Engineer: The target is cytidine deaminase from Bacillota: MDKWATLYKKAQKEYSPRDVTPFIYAHNVVSALEAEDGKIFTGFCIESCSGVCNLCAERVAALNMFVNSGQTQIKRIITFRDKAPTEKETSSMPCGACREFLMQLDIKNKHTEILVDYEKRKVTTLEQLIPNWWGLSR

The starting antibody Fv, numbered sequentially along each chain, is: VH: QITLKESGPTLVKPTQTLTLTCTVSGFYLPKANINWIRQPPGKALEWLGVIDDKGKAYYNAAFMSRLTITKDNSKNQVVLTMNNMDPVDTATYYCARSRPDKYERRLDYWGQGTLVTVSS VL: DIQMTQSPSSLSASVGDRVTITCKASQDINRFLAWYQQKPGKAPKLLIYDASTRRTGVPDRFSGSGYGTDFTFTISSLQPEDIATYFCQQYYEYPFTFGQGTKLEIK

A model of the two together, with the target as the first chain:
């Protein structure tokens, strides 16, 4: 099983959209990432009734990595709802907040591979998704 | 636990106005859509309309001239009003939740339904 | 409005049989197709959404497939408690529309 298939299967196990409390809807978007050392960490979205409390699946996976391993570099990441990413569905790309967080977490994450299409194994990089990032001049 | 419950009159005379209330619990109504659906006895389900998380209502064109859906977030209530009732409008009326995200608008929780009979 | 045509309208089968119900949309609805089970006197219960995703708590014998216009609902091994009417429904665009239903009975 290739690296993307492994990440897909691990993230898919977290997919279980549900109301956790009257204020929290979770597991409707899932993510899996491979850290620099090859370890895999998963996450799922947490949708709050208050937008400032929202946590995207990518950020949960990154925090899981950071908290449990001390690592900040991500080799590759997959994010999806109920089905594997396809190029026709742009909802698999990280939101702006997630792009910013991953860049601030480690500048080397500009090289992080982000899966665009599962069947085609098409990838992009974080730097392609956040051009002219303000922090490069620091 | 998530619940929806329809309440209102069970018998209405022709030409009268029907008012049904959907009372919800276990989820945050301002971040949800509430749909109204009816089912005439022995027949298929008919979608009547929805009120979304922003308070905007969308109606099935077949009923649009007679139908109003409103909500009161503070009371956890959504109200269906249907004017000029006719015996063909006899049905079980349901409210059902959907999430606002366009990819998640399936009807995931339903009330038990209330039978409304329209007759002289 | 998107028309949902469901077949068959009724079906009689034995316990343990594989049951298949089809649903055809009058236009492309992507994957936004749900299947509901309705027992007499009860509200519909969501079983399958996004054409093939089983809701949490729904037994494995229930499955769905399809994309675009042609959709299939399958019960792999019919059980006595599966006696019900089954409906498909599109949620691709308003107004949401339902199939006319398939009444399933045990021989």
């Amino acid at each position: 099983m290739d690296k993307w298939a492994t990440l897909y299967k691990k993230a898919q196990k977290e997919y279980s959209p549900r109301d956790v409390t009257p204020f929290i809807y979770a597991h409707n978007v899932v993510s899996a990432l491979e850290a620099e050392d090859g370890k895999i960490f998963t996450g799922f979205c947490i949708e709050s009734c208050s937008g400032v409390c929202n946590l995207c699946a990518e950020r949960v996976a990154a925090l899981n990595m950071f908290v449990n391993s001390g690592q900040t570099q991500i080799k590759r990441i997959i994010t999806f709802r109920d089905k594997a990413p396809t190029e026709k569905e742009t909802s698999s790309m990280p939101c702006g907040a997630c792009r910013e967080f991953l860049m601030q977490l480690d500048i080397k994450n500009k090289h992080t591979e982000i899966l665009v299409d599962y069947e085609k194994r098409k990838v992009t990089t974080l730097e392609q998704l956040i051009p002219n990032w303000w922090g490069l001049s620091r | 636990q998530i619940t929806l419950k329809e309440s209102g009159p069970t018998l209405v005379k022709p030409t009268q106005t029907l008012t049904l209330t959907c009372t919800v619990s276990g989820f945050y109504l301002p971040k949800a859509n509430i749909n109204w659906i009816r089912q005439p006895p022995g027949k298929a389900l008919e979608w009547l309309g929805v009120i979304d998380d922003k308070g905007k209502a969308y109606y099935n064109a077949a009923f649009m001239s007679r139908l109003t859906i409103t909500k009161d977030n503070s009371k956890n209530q959504v109200v269906l009003t249907m004017n000029n009732m006719d015996p063909v409008d006899t049905a079980t009326y349901y409210c059902a939740r959907s999430r606002p995200d366009k990819y998640e608008r399936r009807l995931d929780y339903w009330g038990q339904g209330t039978l409304v009979t329209v007759s002289s | 409005d998107i028309q949902m045509t469901q077949s068959p309208s009724s079906l009689s089968a034995s316990v343990g049989d594989r049951v298949t119900i089809t649903c055809k949309a009058s236009q492309d609805i992507n994957r936004f197709l749900a299947w509901y089970q309705q027992k007499p006197g009860k509200a519909p219960k969501l079983l399958i959404y996004d054409a093939s995703t089983r809701r949490t708590g729904v037994p494995d014998r229930f499955s769905g497939s399809g994309y675009g216009t042609d959709f299939t609902f399958t019960i792999s091994s019919l059980q006595p408690e599966d006696i019900a009417t089954y409906f498909c429904q599109q949620y691709y665009e308003y107004p949401f529309t339902f199939g006319q239903g398939t009444k399933l009975e045990i021989k």

Analyst: The structures and binding effects are all computed rather than measured, and they may be mistaken.

Engineer: Does the VH D101→Q variant outperform the starting design?

Analyst: No, it is predicted to underperform, so the start remains the incumbent. VH D101, in CDR-H3, forms a salt bridge with target R81. Glutamine has no charge to pair with that arginine, which probably explains the loss, though the variant has no reliable pose to confirm it.

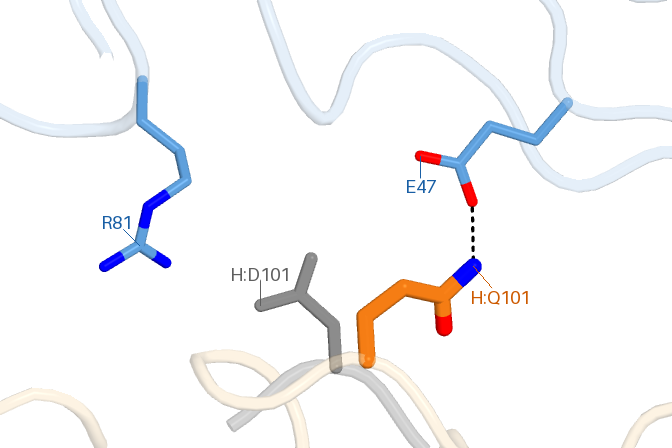
VH D101→Q is shown with target E47 and R81, with the old side chain gray, the new one orange and target residues blue. Throughout, dashed lines are the polar contacts of just the one model drawn; the description keeps to bonds found in a majority of the models.

Engineer: What consequence does VH G26→Q have for binding?

Analyst: Essentially none is predicted, and the incumbent stays. This CDR-H1 position only grazes target P22 with either residue, so the added side chain seems to find little to do.

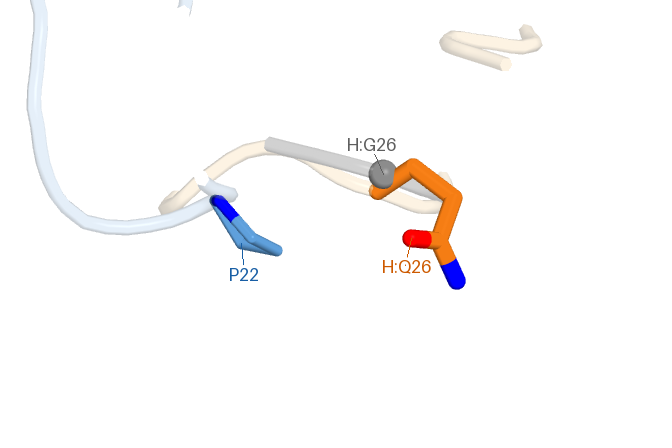
VH G26→Q is shown with target P22.

Engineer: Is the effect of VH A32→V on affinity positive, negative or null?

Analyst: Positive, as modelled, and this variant becomes the incumbent. Neither residue at this CDR-H1 position keeps a steady contact with the target, so contacts don't explain the gain. The larger, branched valine might help support the loop, but that is conjecture.

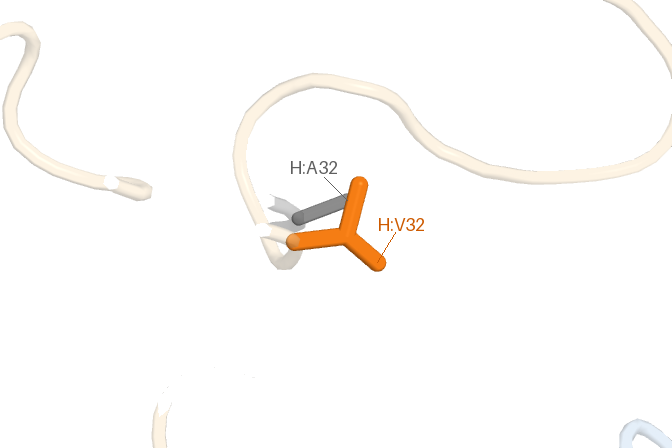
VH A32→V is shown with no target residue near enough to draw.

Engineer: How does VH E104→L stack up against the incumbent?

Analyst: Far behind it in predicted binding. VH E104, in CDR-H3, hydrogen-bonds to target Y25 and N28, rests against Y25 and forms a salt bridge with R81, although it also lies near the like-charged target E47. Leucine can supply neither the hydrogen bonds nor the charge, a likely cause of the drop. Its own placement is uncertain.

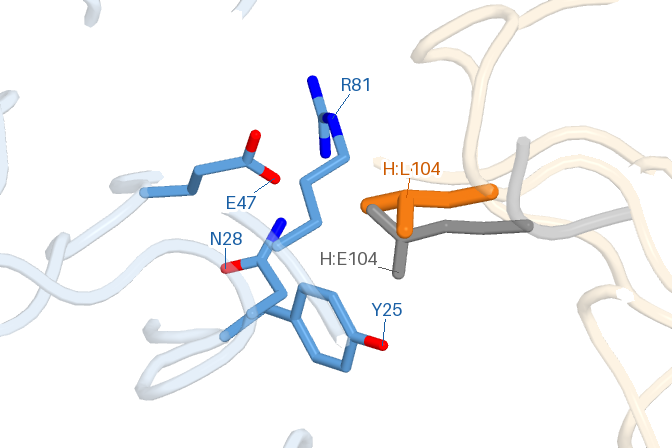
VH E104→L is shown with target Y25, N28, E47 and R81.

Engineer: Is binding lower or higher after VH Y28→F + VL N30→Y?

Analyst: Higher, by prediction, and both changes are carried forward. In CDR-H1, VH F28 keeps the tyrosine's packing against target C49 and its backbone-to-backbone hydrogen bond with target P22, so neither contact needs the hydroxyl. VL position 30, in CDR-L1, has no lasting target contact before or after.

Elsewhere, VL Y49 gains a hydrogen bond to target Y15, and VL D50 gains a backbone hydrogen bond and a salt bridge with target K83, while VL T56 loses its hydrogen bond to target S16. The light chain may be seated better, but neither change can be credited alone.

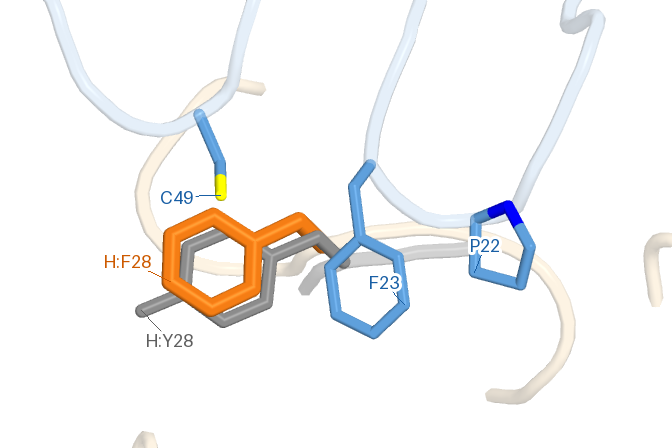
VH Y28→F is shown with target P22, F23 and C49.

Engineer: Does VH R99→W outperform the incumbent?

Analyst: No, it is expected to underperform by a wide margin. VH R99, in CDR-H3, forms a salt bridge with target D19 and lies against target Y25. No dependable pose emerges with tryptophan. Its rigid, neutral ring presumably cannot replace a flexible side chain that offers both packing and positive charge.

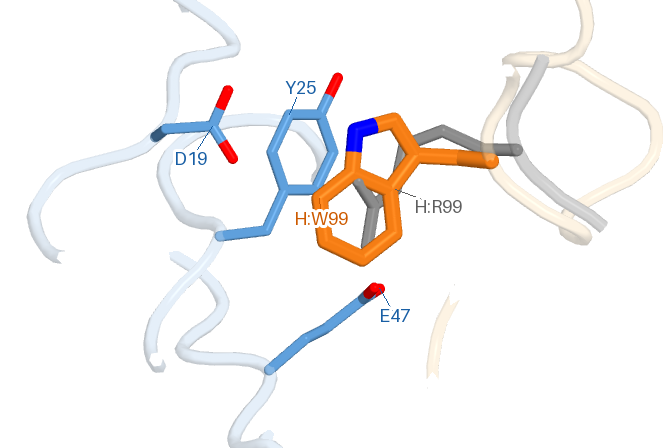
VH R99→W is shown with target D19, Y25 and E47.

Engineer: What does VH R97→S do to binding?

Analyst: Predicted binding becomes much weaker. VH R97, at the base of CDR-H3, also forms a salt bridge with target D19. Serine is short and uncharged, and the variant cannot be placed with confidence. The result suggests that VH R99 alone is not enough of a partner for that aspartate.

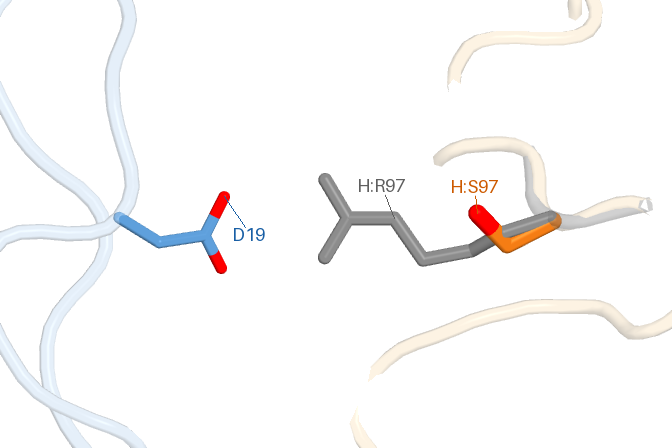
VH R97→S is shown with target D19, with the variant laid onto the earlier design's pose.

Engineer: Is the effect of VL D50→W positive, negative or null?

Analyst: Negative for computed affinity, so the incumbent holds. VL D50, in CDR-L2, has a salt bridge and a backbone hydrogen bond with target K83, but it also presses against target D82, another negative charge. Tryptophan still packs there and hydrogen-bonds to D82, while giving up both links to K83.

VL S52 and T53 also lose their hydrogen bonds to target K83, although VL T56 regains target S16. The bulky ring may disturb its neighbors enough to outweigh any relief from repulsion.

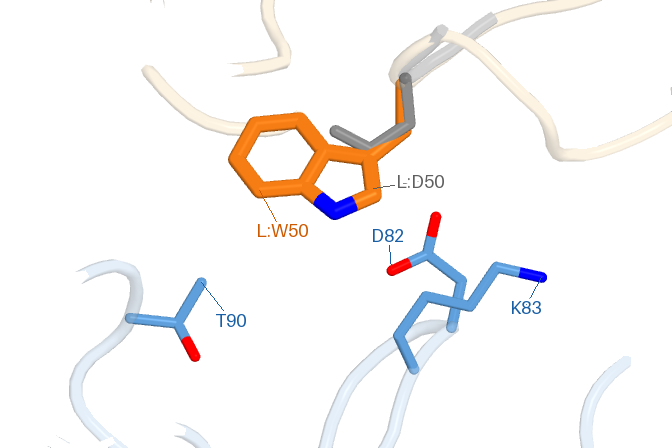
VL D50→W is shown with target D82, K83 and T90.

Engineer: How does VH G26→E compare with the incumbent?

Analyst: Roughly level in the predictions, and it is not kept. Glutamate only brushes target P22, as glycine and glutamine do. This edge of the interface appears to tolerate extra length or a negative charge without benefiting from either.

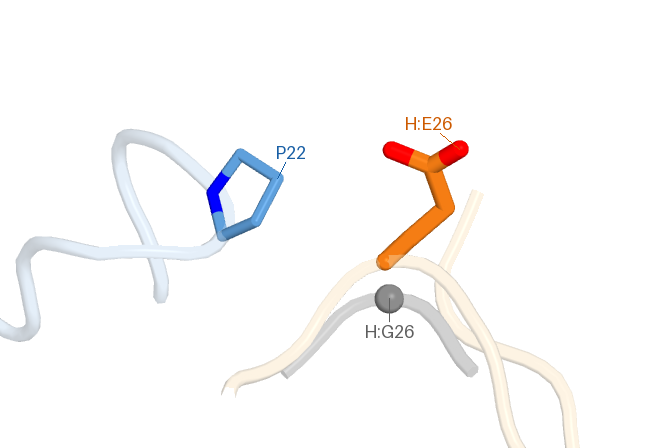
VH G26→E is shown with target P22.

Engineer: Is binding lower or higher after VL R31→E?

Analyst: Lower, as modelled. VL R31, in CDR-L1, forms a salt bridge with target E89 and packs against target K83 despite their shared positive charge. Glutamate loses both contacts and puts a negative charge beside E89, so attraction probably turns into repulsion. Target K83 also loses its salt bridge with VL D50 and its hydrogen bond with VL T53, while the bond from VL T56 to target S16 returns.

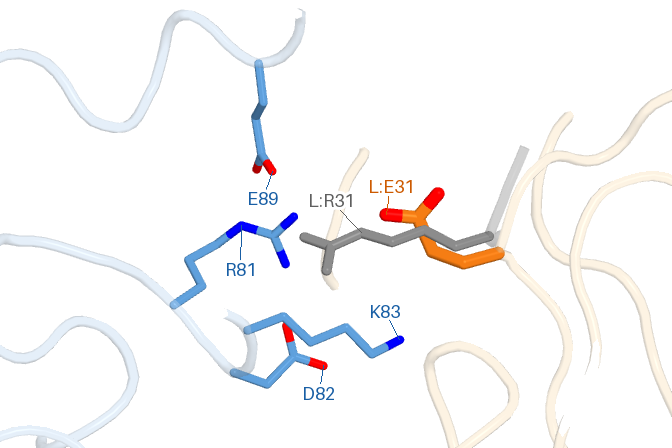
VL R31→E is shown with target R81, D82, K83 and E89.

Engineer: Does VH E104→Y outperform the incumbent?

Analyst: No, its predicted binding falls far short. Tyrosine can form hydrogen bonds in principle, but it is neutral and much bulkier than glutamate. It probably cannot reproduce the links to target Y25, N28 and R81, though its pose is too uncertain to say what remains.

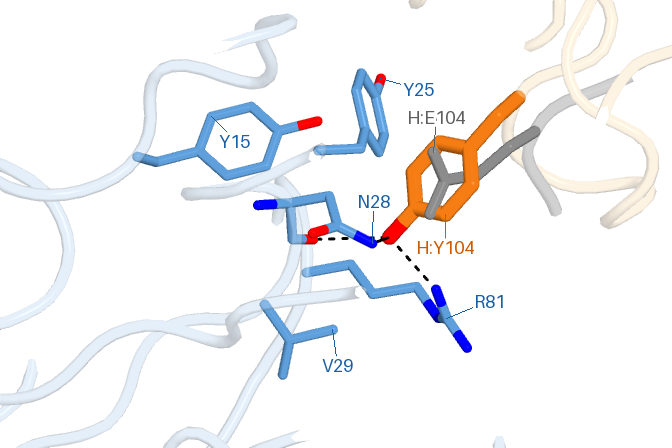
VH E104→Y is shown with target Y15, Y25, N28, V29 and R81.

Engineer: What consequence does VH E104→Q have?

Analyst: Binding is predicted to become much weaker, and no trustworthy pose results. Glutamine has nearly the shape of glutamate and could still offer hydrogen bonds to target Y25 and N28, but it cannot form the salt bridge with target R81. That points to the negative charge as the feature this position needs.

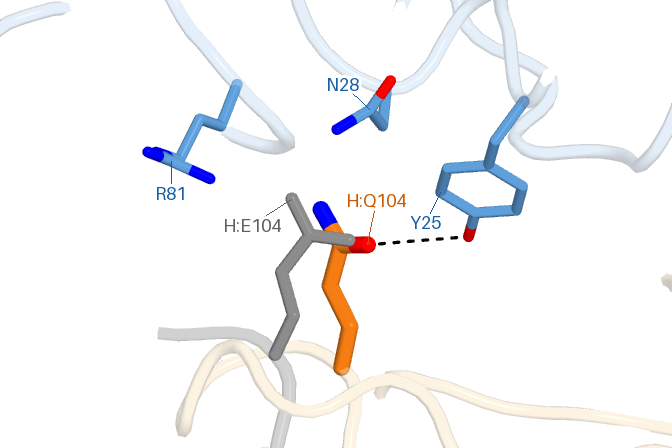
VH E104→Q is shown with target Y25, N28 and R81.

Engineer: Is the effect of VL D50→N positive, negative or null?

Analyst: Positive for predicted affinity, making this the new incumbent. Asparagine keeps the packing against target D82 and replaces the charge conflict with a hydrogen bond, at the cost of the aspartate's links to target K83. VH R106 gains a hydrogen bond to target Y25, and VL T56 regains one to target S16.

Tryptophan also bonds to D82, so removing the charge is not sufficient. The difference is plausibly size, since with asparagine VL S52 and T53 keep their hydrogen bonds to target K83.

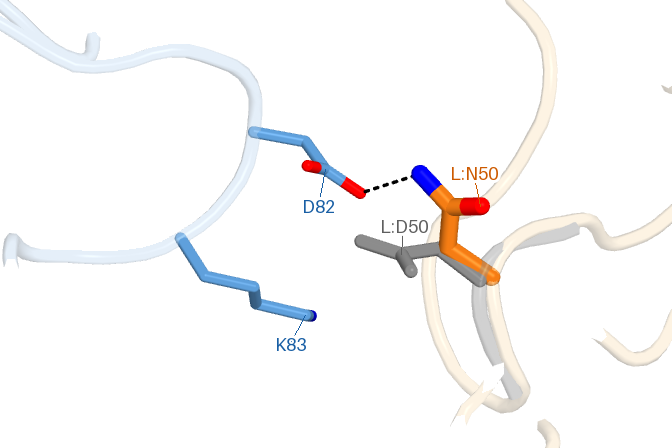
VL D50→N is shown with target D82 and K83.

Engineer: How does VH E104→L stack up when made on this incumbent?

Analyst: Behind it in computed binding, though by less than on the earlier background. Leucine now rests against target N28, but the hydrogen bonds to target Y25 and N28, the packing with Y25 and the salt bridge with R81 are gone. VH Y103 also loses contact with target E89, and VH R106 loses its bond to target Y25. New packing between VH F28 and target F23 apparently cannot make up for that polar network.

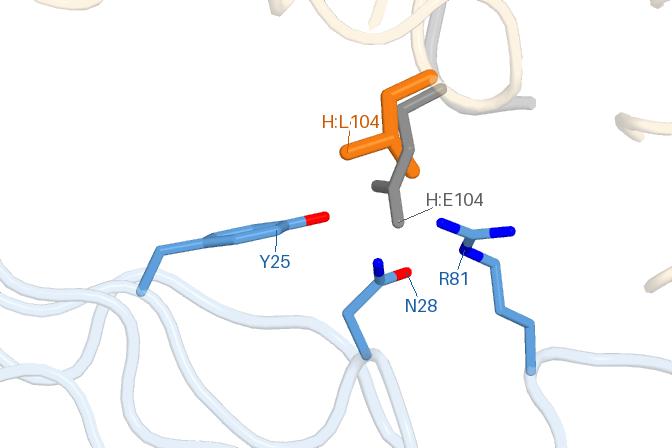
VH E104→L is shown with target Y25, N28 and R81.

Engineer: Is binding lower or higher after VH R99→V + VL N50→E?

Analyst: Far lower, by prediction, and neither change is kept. Valine lacks the charge and reach that VH R99 uses at target D19 and Y25. Glutamate restores a negative charge where VL N50 hydrogen-bonds to target D82. Either could hurt, but they come together and the pose is unresolved, so their shares cannot be separated.

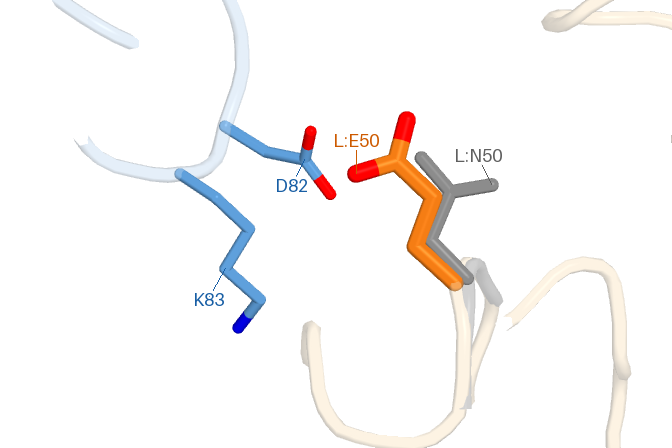
VL N50→E is shown with target D82 and K83, with the variant laid onto the earlier design's pose.

Engineer: Does VH F27→M outperform the incumbent?

Analyst: No, predicted performance is on par, and the incumbent stays. In CDR-H1, phenylalanine lightly touches target D19 and P22, while methionine grazes only P22. VH F28 gains packing with target F23 and VH E104 loses its hydrogen bond to target N28, shifts that may be minor or may cancel.

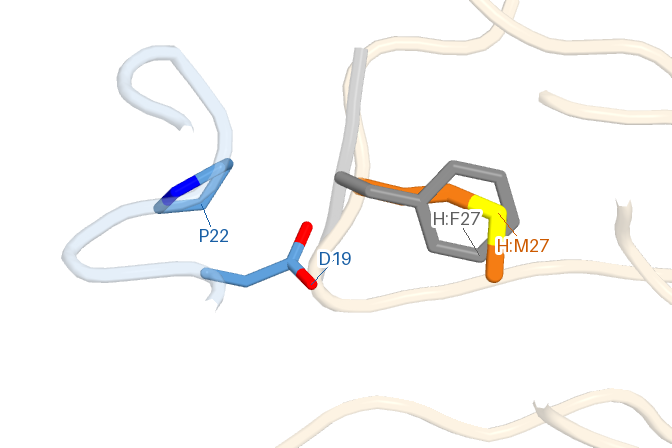
VH F27→M is shown with target D19 and P22.

Engineer: Which design ranks best overall?

Analyst: The one carrying VH Y28→F + VH A32→V + VL N30→Y + VL D50→N. It is predicted to bind far better than the start, and its interface is modelled with confidence. Its sequence is: VH: QITLKESGPTLVKPTQTLTLTCTVSGFFLPKVNINWIRQPPGKALEWLGVIDDKGKAYYNAAFMSRLTITKDNSKNQVVLTMNNMDPVDTATYYCARSRPDKYERRLDYWGQGTLVTVSS VL: DIQMTQSPSSLSASVGDRVTITCKASQDIYRFLAWYQQKPGKAPKLLIYNASTRRTGVPDRFSGSGYGTDFTFTISSLQPEDIATYFCQQYYEYPFTFGQGTKLEIK

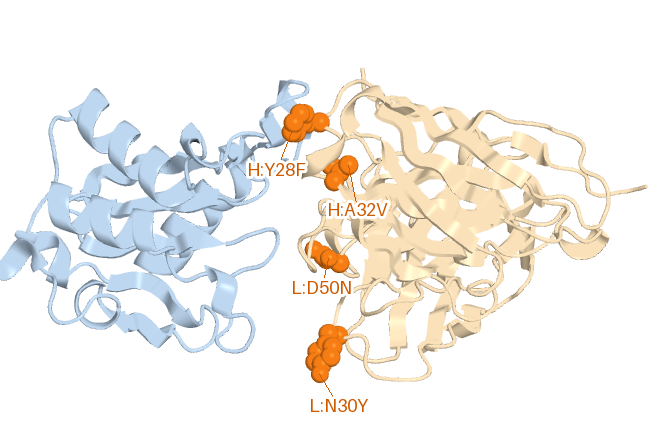
The whole final complex is shown with the target pale blue, the binder pale orange and the side chains that differ from the start as orange spheres.

Engineer: What does this target want from a binder?

Analyst: The predictions favor matched charges in CDR-H3: arginines at VH 97 and 99 for target D19, and acidic residues at VH 101 and 104 for target R81, with VH E104 also bonding to target Y25 and N28. In the light chain, they favor a positive VL 31 near target D82 and E89, and a small, neutral, polar VL 50 beside D82 that leaves VL S52 and T53 bonded to target K83.

In CDR-H1, an aromatic ring at VH 28 lies against target C49, with phenylalanine favored in combination with VL Y30. Valine is preferred at VH 32 for reasons the contacts don't reveal, and VH 26 and 27 tolerate the changes tried. The predictions argue against neutralizing any of those four CDR-H3 charges, reversing the charge at VL 31, or placing an acid or a bulky ring at VL 50.